Target, a glyoxalase/bleomycin resistance protein/dioxygenase from Aminomonas paucivorans: MFRSLVPDLPCADVAATLEFYRELLGFVPSLTLPADPPYHWALARCGEVTLMFQTLSSLTAEFPSLHAGAAGGPLALYLETDRALDLYEHLRNRPELTQPLKETGQGKVEFALTDPDGRVVVLVGDRNPSCQGACPPVQSAP

Starting minibinder, 85 residues: SVEAKEAFLRKLLKDSVAALKRVQGEEAGISGVMRRDVVDGKDVFALRINKGEDESVDANIAQASNDLEYDLIRFAKNVYFDFMA

The two are predicted to dock like this:
Amino acid sequence: MFRSLVPDLPCADVAATLEFYRELLGFVPSLTLPADPPYHWALARCGEVTLMFQTLSSLTAEFPSLHAGAAGGPLALYLETDRALDLYEHLRNRPELTQPLKETGQGKVEFALTDPDGRVVVLVGDRNPSCQGACPPVQSAP
Amino acid sequence: SVEAKEAFLRKLLKDSVAALKRVQGEEAGISGVMRRDVVDGKDVFALRINKGEDESVDANIAQASNDLEYDLIRFAKNVYFDFMA
Repeated sequence: MFRSLVPDLPCADVAATLEFYRELLGFVPSLTLPADPPYHWALARCGEVTLMFQTLSSLTAEFPSLHAGAAGGPLALYLETDRALDLYEHLRNRPELTQPLKETGQGKVEFALTDPDGRVVVLVGDRNPSCQGACPPVQSAP
Repeated sequence: SVEAKEAFLRKLLKDSVAALKRVQGEEAGISGVMRRDVVDGKDVFALRINKGEDESVDANIAQASNDLEYDLIRFAKNVYFDFMA
């Protein structure tokens, strides 16, 4: 039925938000409008995940139901990754990391970043992604 | 003016084609054209981006449009879904 999902994230500053996703999460910018900053719209990809970033003013002009000041509350994005622990080790001391690593059951771990516009980005993965059914017990020391 | 709008759209089309070539590679056959046209009795700018011989994305942007960046963002999203998704 559905083939894909592509969030179009309203941003106060598209270039700054794009840099957050590039620097911390490895998203690669593919298209921007205009070619040079300041951007009104951008598209970036990481693996199979695509995100769009758009100024709030441009996005509300495109979809008038998103009136200025009528945007919904913060959005949480769940990004499943086979590199959750590697990303956590790289990002653990960053101020953007707002929820430290925790175990969520069934061999899953997660942690969260907060992006420049207050959206929560949750990174979800297996404690041992290369090990199915034989993974070590969870809740071991850090 | 119509001439100023046309110049603006040609620049953005050229920049978009260049960005697509960087992402898709030069061998993908990315090209772009724009012309003035009349569609359903309305004066438009007819834009097309091609990928090779078989794939294209088209847009008709009203010459009376007051927000050309909005129209181009709509076109760019369509290019993504047809060429890159």

The target's site is a sheet bearing hydrophobic Leu31, Leu33, Trp41, Leu43 and Met52, with acidic Asp8 and Glu62 and basic Arg45 nearby. The binder meets it mainly through helix 2, with helix 1 alongside.

All structures here are predicted, and each verdict on binding is computed from their interfaces rather than measured. Every edit is made to the binder, in the best design so far, called the template.

## Design 1

In helix 2, Tyr70 rests on target Ala61 and Glu62, Lys77 forms salt bridges with target Asp8 and Glu62, and Phe81 touches target Val6 and Met52. What follows from p.Tyr70His, p.Lys77Leu and p.Phe81Leu?

The set is expected to reduce affinity, and the binder cannot be placed reliably. Lost charge pairing may contribute, but the edits cannot be separated.

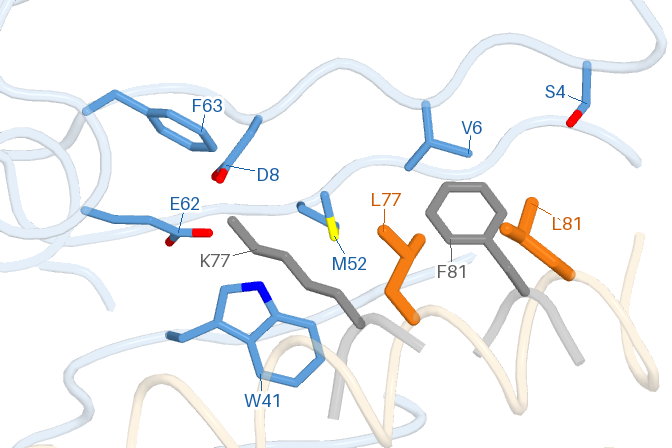
Edits p.Lys77Leu and p.Phe81Leu near target Val6, Asp8, Met52 and Glu62, with old side chains gray, new ones orange and target residues blue. Each close-up shows one of several predicted models, with close polar atoms joined by dashes; the description keeps to bonds found in a majority of the models.

## Design 2

Lys77 also lies against target Trp41 and Met52 and hydrogen-bonds to target Gln54. How does an aromatic ring fare there, with p.Lys77Phe alone?

Predicted affinity falls, and no dependable binding arrangement emerges. A ring could supply packing, but probably cannot replace a positive charge between the target's acids.

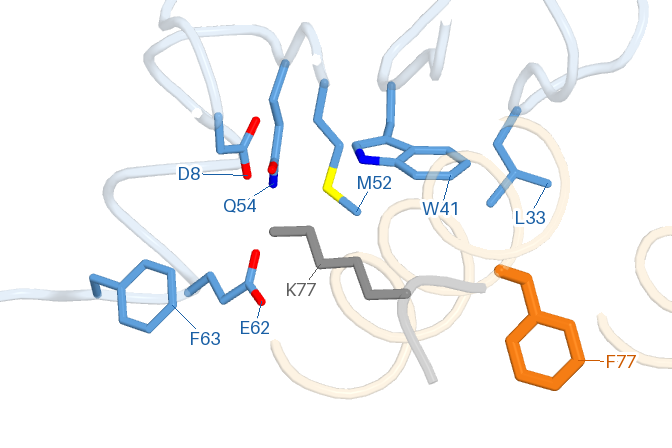
Edit p.Lys77Phe, overlaid on the template's pose, near target Asp8, Trp41 and Glu62.

## Design 3

What if p.Lys77His offers a polar ring to the same target acids?

This too is expected to reduce affinity, leaving the binder's position uncertain. Histidine is shorter than lysine and mostly neutral, so it likely lacks both reach and charge.

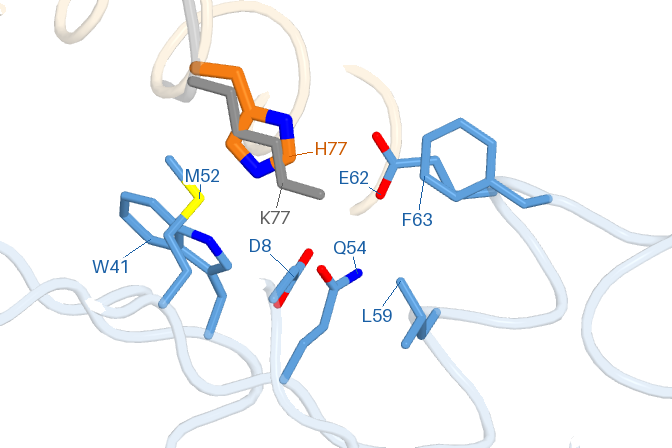
Edit p.Lys77His among target Asp8, Trp41, Gln54 and Glu62.

## Design 4

Ala19 in helix 1 only grazes target Ser30 and Leu31, while Asn50 in strand 2 has no lasting target contact. What do p.Ala19Gln and p.Asn50Ser do?

The pair is expected to enhance affinity greatly and joins the template. Gln19 touches target Leu31 and Ala35 and hydrogen-bonds to the backbone and side chain of target Thr32, while binder Ile73 gains target His40. Ser50 stays out of the interface, so glutamine is the likelier cause, though it is not tested alone.

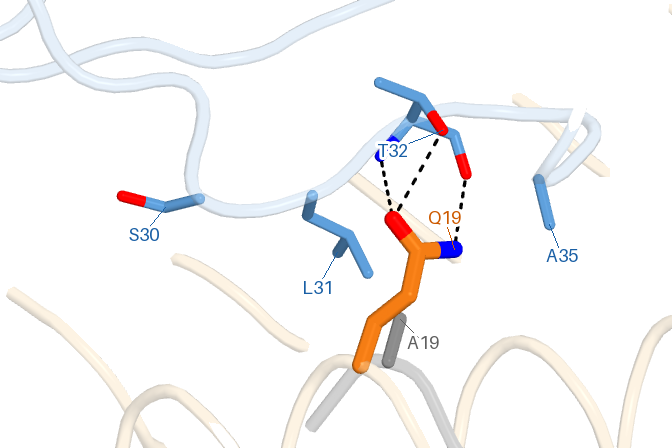
Edit p.Ala19Gln beside target Ser30, Leu31, Thr32 and Ala35.

## Design 5

In helix 2, Ile73 nestles against target His40, Trp41 and Gln54, and Met84 makes a backbone hydrogen bond to target Arg45. How do p.Ile73Ser and p.Met84Glu fare?

A large loss of affinity is predicted, with no trustworthy placement. Small, polar serine plausibly gives up hydrophobic packing, although glutamate may share the blame.

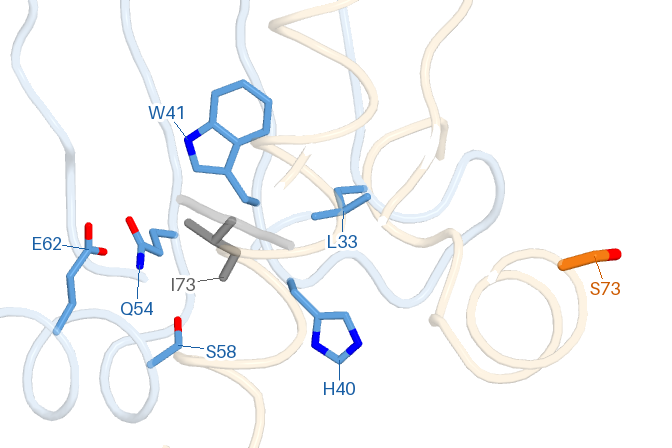
Edit p.Ile73Ser, overlaid on the template's pose, near target His40, Trp41 and Gln54.

## Design 6

Ile73 and Ala76 both touch target Trp41. Further along helix 2, Tyr80 covers target Val6, Leu43, Thr50 and Met52, hydrogen-bonding to that threonine. What comes of p.Ile73Val, p.Ala76Ile and p.Tyr80Pro?

Expected affinity is about unchanged, and the template stays. Val73 and Ile76 keep target Trp41 and reach target Leu33 and Leu31, respectively, while binder Tyr70 trades target Glu62 for His40 and Ser57. Pro80 makes no lasting contact, and Met84 loses its hydrogen bond. The new packing may offset these losses.

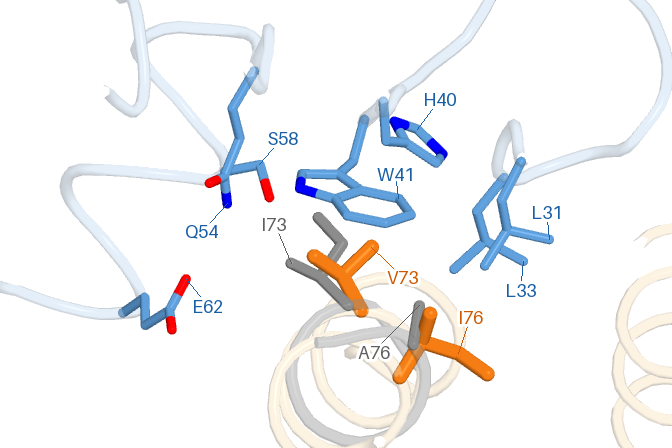
Edits p.Ile73Val and p.Ala76Ile by target Leu31, Leu33 and Trp41.

## Design 7

Gln19 bonds to target Thr32, its helix 1 neighbor Val23 touches target Ser30, and Leu72 in helix 2 brushes target Leu33. What happens with p.Gln19Ser, p.Val23Thr and p.Leu72Met?

They are expected to reduce affinity sharply. Ser19 bonds to the backbone of target Ser30 instead, while Thr23 and Met72 keep their predecessors' contacts. Binder Leu20 and Met84 lose theirs. Serine is probably too short to stand in for glutamine.

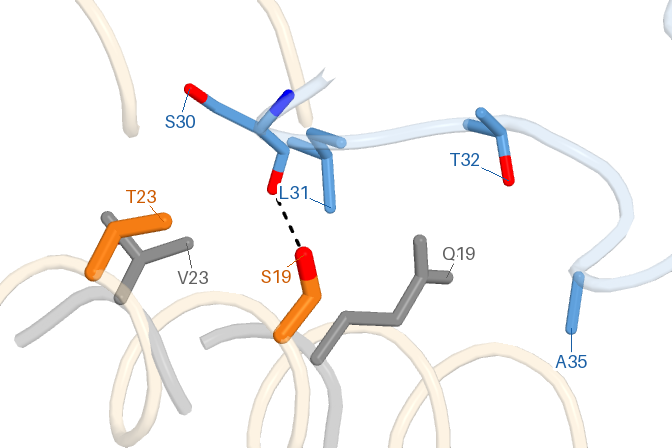
Edits p.Gln19Ser and p.Val23Thr beside target Ser30, Leu31 and Thr32.

## Design 8

Gln19 and Tyr80 hydrogen-bond to target Thr32 and Thr50, respectively. What if one grows and the other shrinks, through p.Gln19Tyr and p.Tyr80Thr?

Modelled affinity drops steeply. Tyr19 lies across target Ser30, Leu31, Leu43 and Arg45 without the old hydrogen bonds, and Thr80 keeps only target Leu43. Binder Asp15, Leu20 and Val23 all lose contacts, suggesting that the ring displaces helix 1.

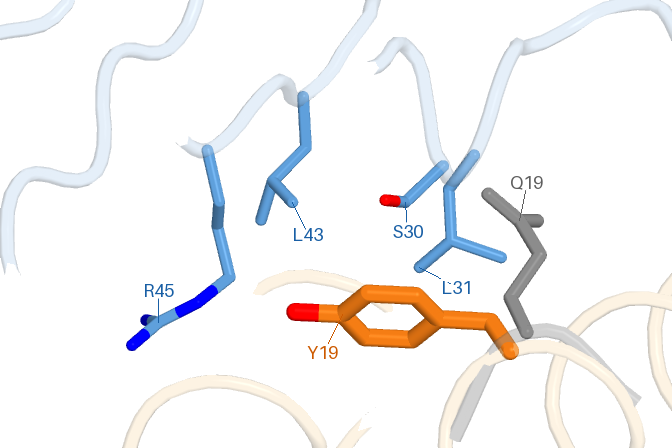
Edit p.Gln19Tyr, with the template overlaid on the new pose, near target Ser30, Leu31, Leu43 and Arg45.

## Design 9

Ser16 in helix 1 skims target Leu31 and Leu33, Glu69 in helix 2 hydrogen-bonds to target His40, and Lys77 pairs with the target's acids. Where do p.Ser16Arg, p.Glu69Gln and p.Lys77Val lead?

This combination is expected to reduce affinity greatly and yields no reliable complex. Removing the lysine's charge is a likely contributor, given designs 2 and 3.

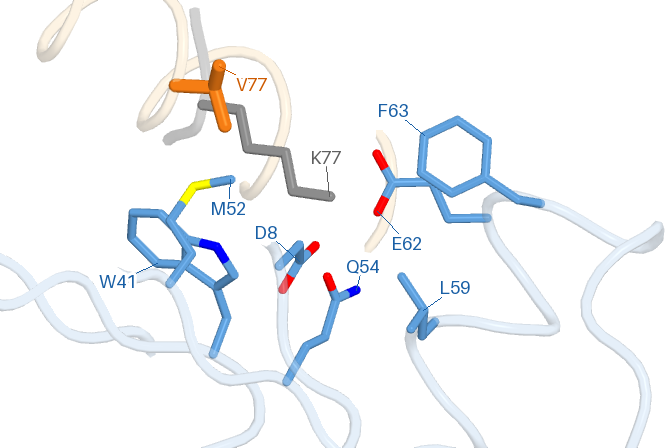
Edit p.Lys77Val among target Asp8, Trp41, Met52 and Glu62.

## Design 10

Ile73, Tyr80 and Met84 span the target's sheet, touching its Trp41, Thr50 and Arg45, respectively. What is the effect of p.Ile73Trp, p.Tyr80Leu and p.Met84Asp?

Much weaker binding is predicted, with the binder's placement unresolved. Tryptophan may be too bulky at position 73, but there are no dependable contacts to confirm this.

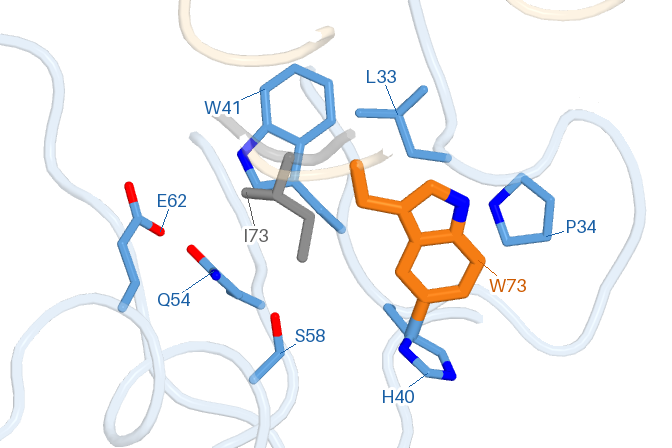
Edit p.Ile73Trp near target Leu33, His40, Trp41 and Gln54.

## Design 11

Gln19 bonds to target Thr32, Glu69 bonds to target His40, and Ala76 meets target Trp41. How does the interface respond to p.Gln19Trp, p.Glu69Thr and p.Ala76Trp?

The edits are expected to reduce affinity substantially. Trp76 spreads over target Leu31, Leu33 and Trp41, but Trp19 and Thr69 pack without hydrogen bonding. Helix 1 sheds the same contacts as in design 8, so bulk may again be pushing it aside.

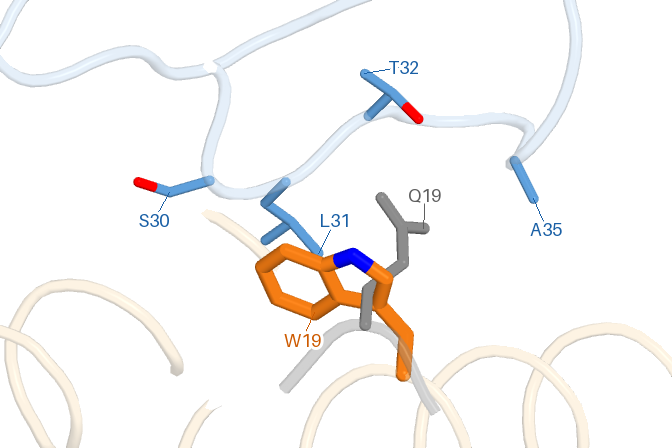
Edit p.Gln19Trp beside target Ser30, Leu31, Thr32 and Ala35.

## Design 12

Leu20 in helix 1 leans on target Leu31, Leu72 grazes target Leu33, and Met84 has its backbone bond to target Arg45. What about p.Leu20Ile, p.Leu72Trp and p.Met84Ala?

Computed affinity declines. Trp72 settles against target Leu33, but Ile20 and Ala84 hardly reach the target, and binder Ile73 leaves target His40. These scattered losses seem to outweigh the gain.

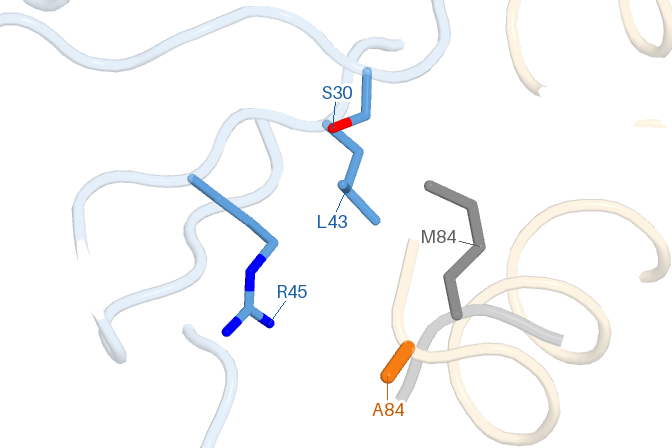
Edit p.Met84Ala near target Ser30, Leu43 and Arg45.

## Design 13

Ala76 touches target Trp41, Lys77 bridges target Asp8 and Glu62, and Tyr80 covers the patch around target Thr50. What results from p.Ala76Met, p.Lys77Gly and p.Tyr80Val?

Together they are expected to reduce affinity. Met76 reaches target Leu31 and Leu33, but Gly77 forms no salt bridges and Val80 retains only target Leu43. The added hydrophobic contact apparently cannot cover the cost.

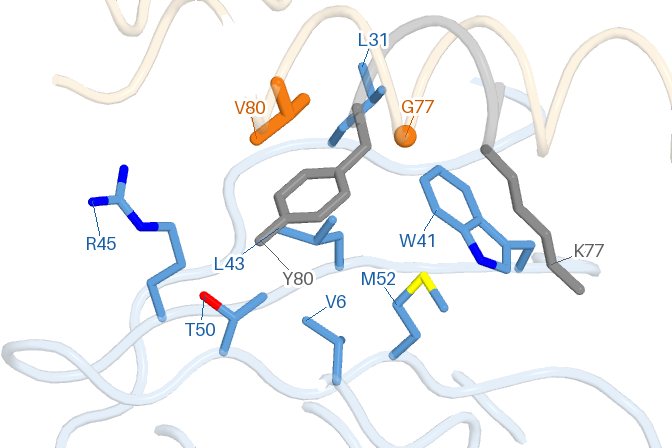
Edits p.Lys77Gly and p.Tyr80Val over target Trp41, Leu43, Thr50 and Met52.

## Design 14

Tyr80 combines packing on target Val6, Leu43 and Met52 with a hydrogen bond to target Thr50. What does p.Tyr80Arg do by itself?

The prediction is reduced affinity. Arg80 still touches target Leu43 and Thr50, but loses the hydrogen bond and brings its positive charge close to target Arg45. Repulsion and thinner packing probably both count.

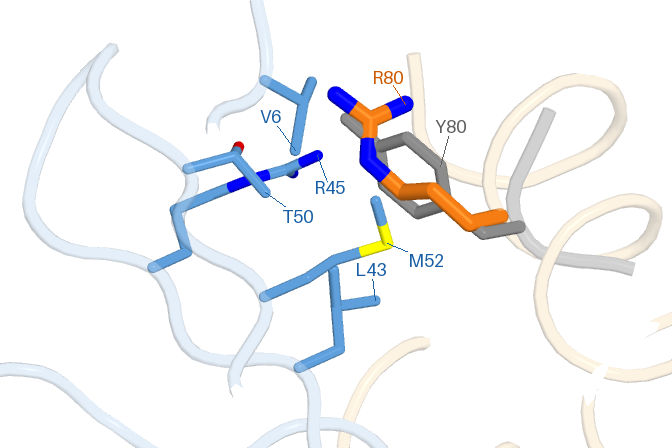
Edit p.Tyr80Arg near target Leu43, Arg45 and Thr50.

## Design 15

Along helix 1, Leu12 brushes target Leu33, Asp15 touches target Ala35, and Gln19 bonds to target Thr32. How do p.Leu12Ala, p.Asp15Glu and p.Gln19Arg compare with the template?

They are expected to reduce affinity by a wide margin. Ala12 loses touch with the target, Glu15 keeps target Ala35, and Arg19 lies on target Ser30 and Thr32 without hydrogen bonding. The missing bonds are again a plausible cause.

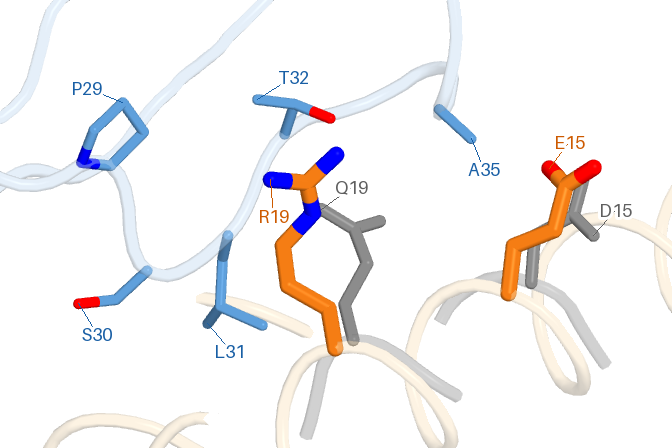
Edits p.Gln19Arg and p.Asp15Glu beside target Ser30, Thr32 and Ala35.

## Design 16

Glu69 both touches and hydrogen-bonds to target His40. What happens when p.Glu69Met makes it nonpolar?

This single edit is expected to enhance affinity greatly and enters the template. Met69 gives up the hydrogen bond, yet stays against target His40 and adds target Leu33 and Pro34. A flexible hydrophobic chain likely suits this patch better than a carboxylate, which is costly to strip of water.

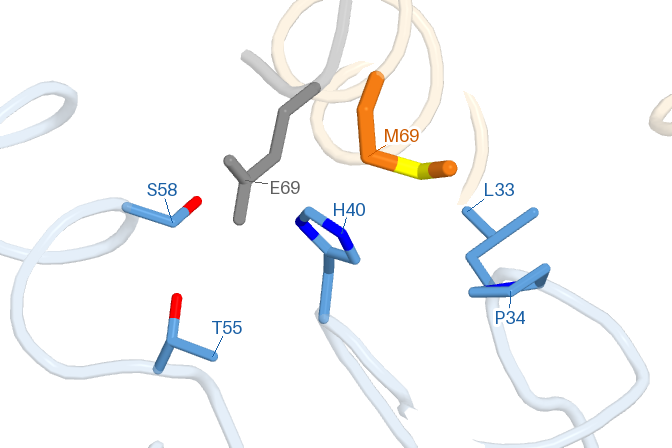
Edit p.Glu69Met by target Leu33, Pro34 and His40.

## Design 17

Asp67, in a binder loop, has no lasting target contact, Tyr70 rests on target Glu62, and Leu72 skims target Leu33. What follows from p.Asp67His, p.Tyr70Glu and p.Leu72Phe?

Enhanced affinity is expected, and all three edits are kept. Glu70 hydrogen-bonds to target Ser58 and touches target Ala61, which His67 just grazes. Phe72 sits against target Leu33, and binder Leu12 gains target Pro34, though binder Leu20, Ile73 and Tyr80 lose some packing. The new bond and ring contact may both help, but neither is isolated.

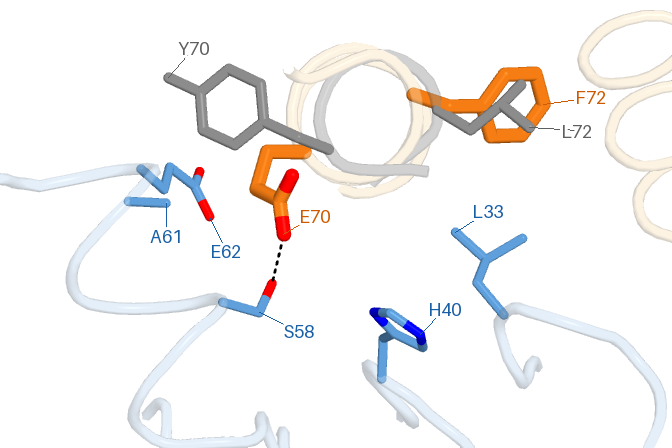
Edits p.Tyr70Glu and p.Leu72Phe near target Leu33, Ser58, Ala61 and Glu62.

## What the target wants

Design 17 is the best overall, with predicted affinity far above the start. It carries p.Ala19Gln, p.Asn50Ser, p.Asp67His, p.Glu69Met, p.Tyr70Glu and p.Leu72Phe.

Its sequence: SVEAKEAFLRKLLKDSVAQLKRVQGEEAGISGVMRRDVVDGKDVFALRISKGEDESVDANIAQASNHLMEDFIRFAKNVYFDFMA

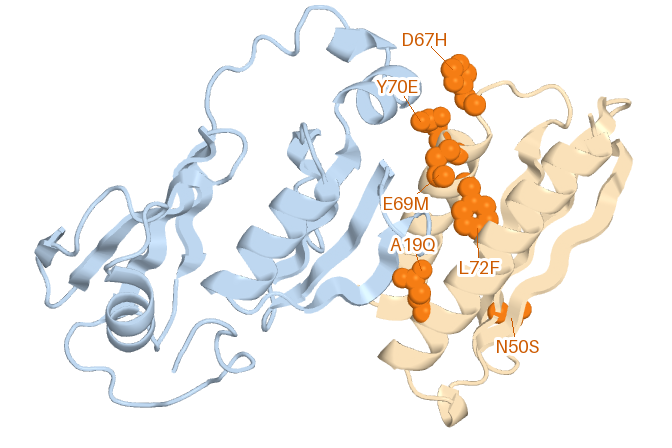
The final complex, with the target pale blue, the binder pale orange and side chains that differ from the start as orange spheres.

Single edits give the clearest guidance. The predictions favor binder Lys77 between target Asp8 and Glu62, and hydrophobic Met69 against target Leu33 and His40. They also prefer tyrosine to arginine at binder position 80, over target Leu43 and Thr50, although design 6 suggests that losing the tyrosine can be offset.

Combined edits point, less firmly, to binder Gln19 for hydrogen bonds to target Thr32, and to a medium-sized branched hydrophobic residue at binder position 73 against target Trp41. Binder Glu70 by target Ser58 and Phe72 on target Leu33 are favored as part of a set.

In the binder, the predictions argue against uncharged replacements at 77 and a positive charge at 80. More tentatively, they disfavor serine or tryptophan at 73, and side chains at 19, small or large, that give up the hydrogen bonds to target Thr32.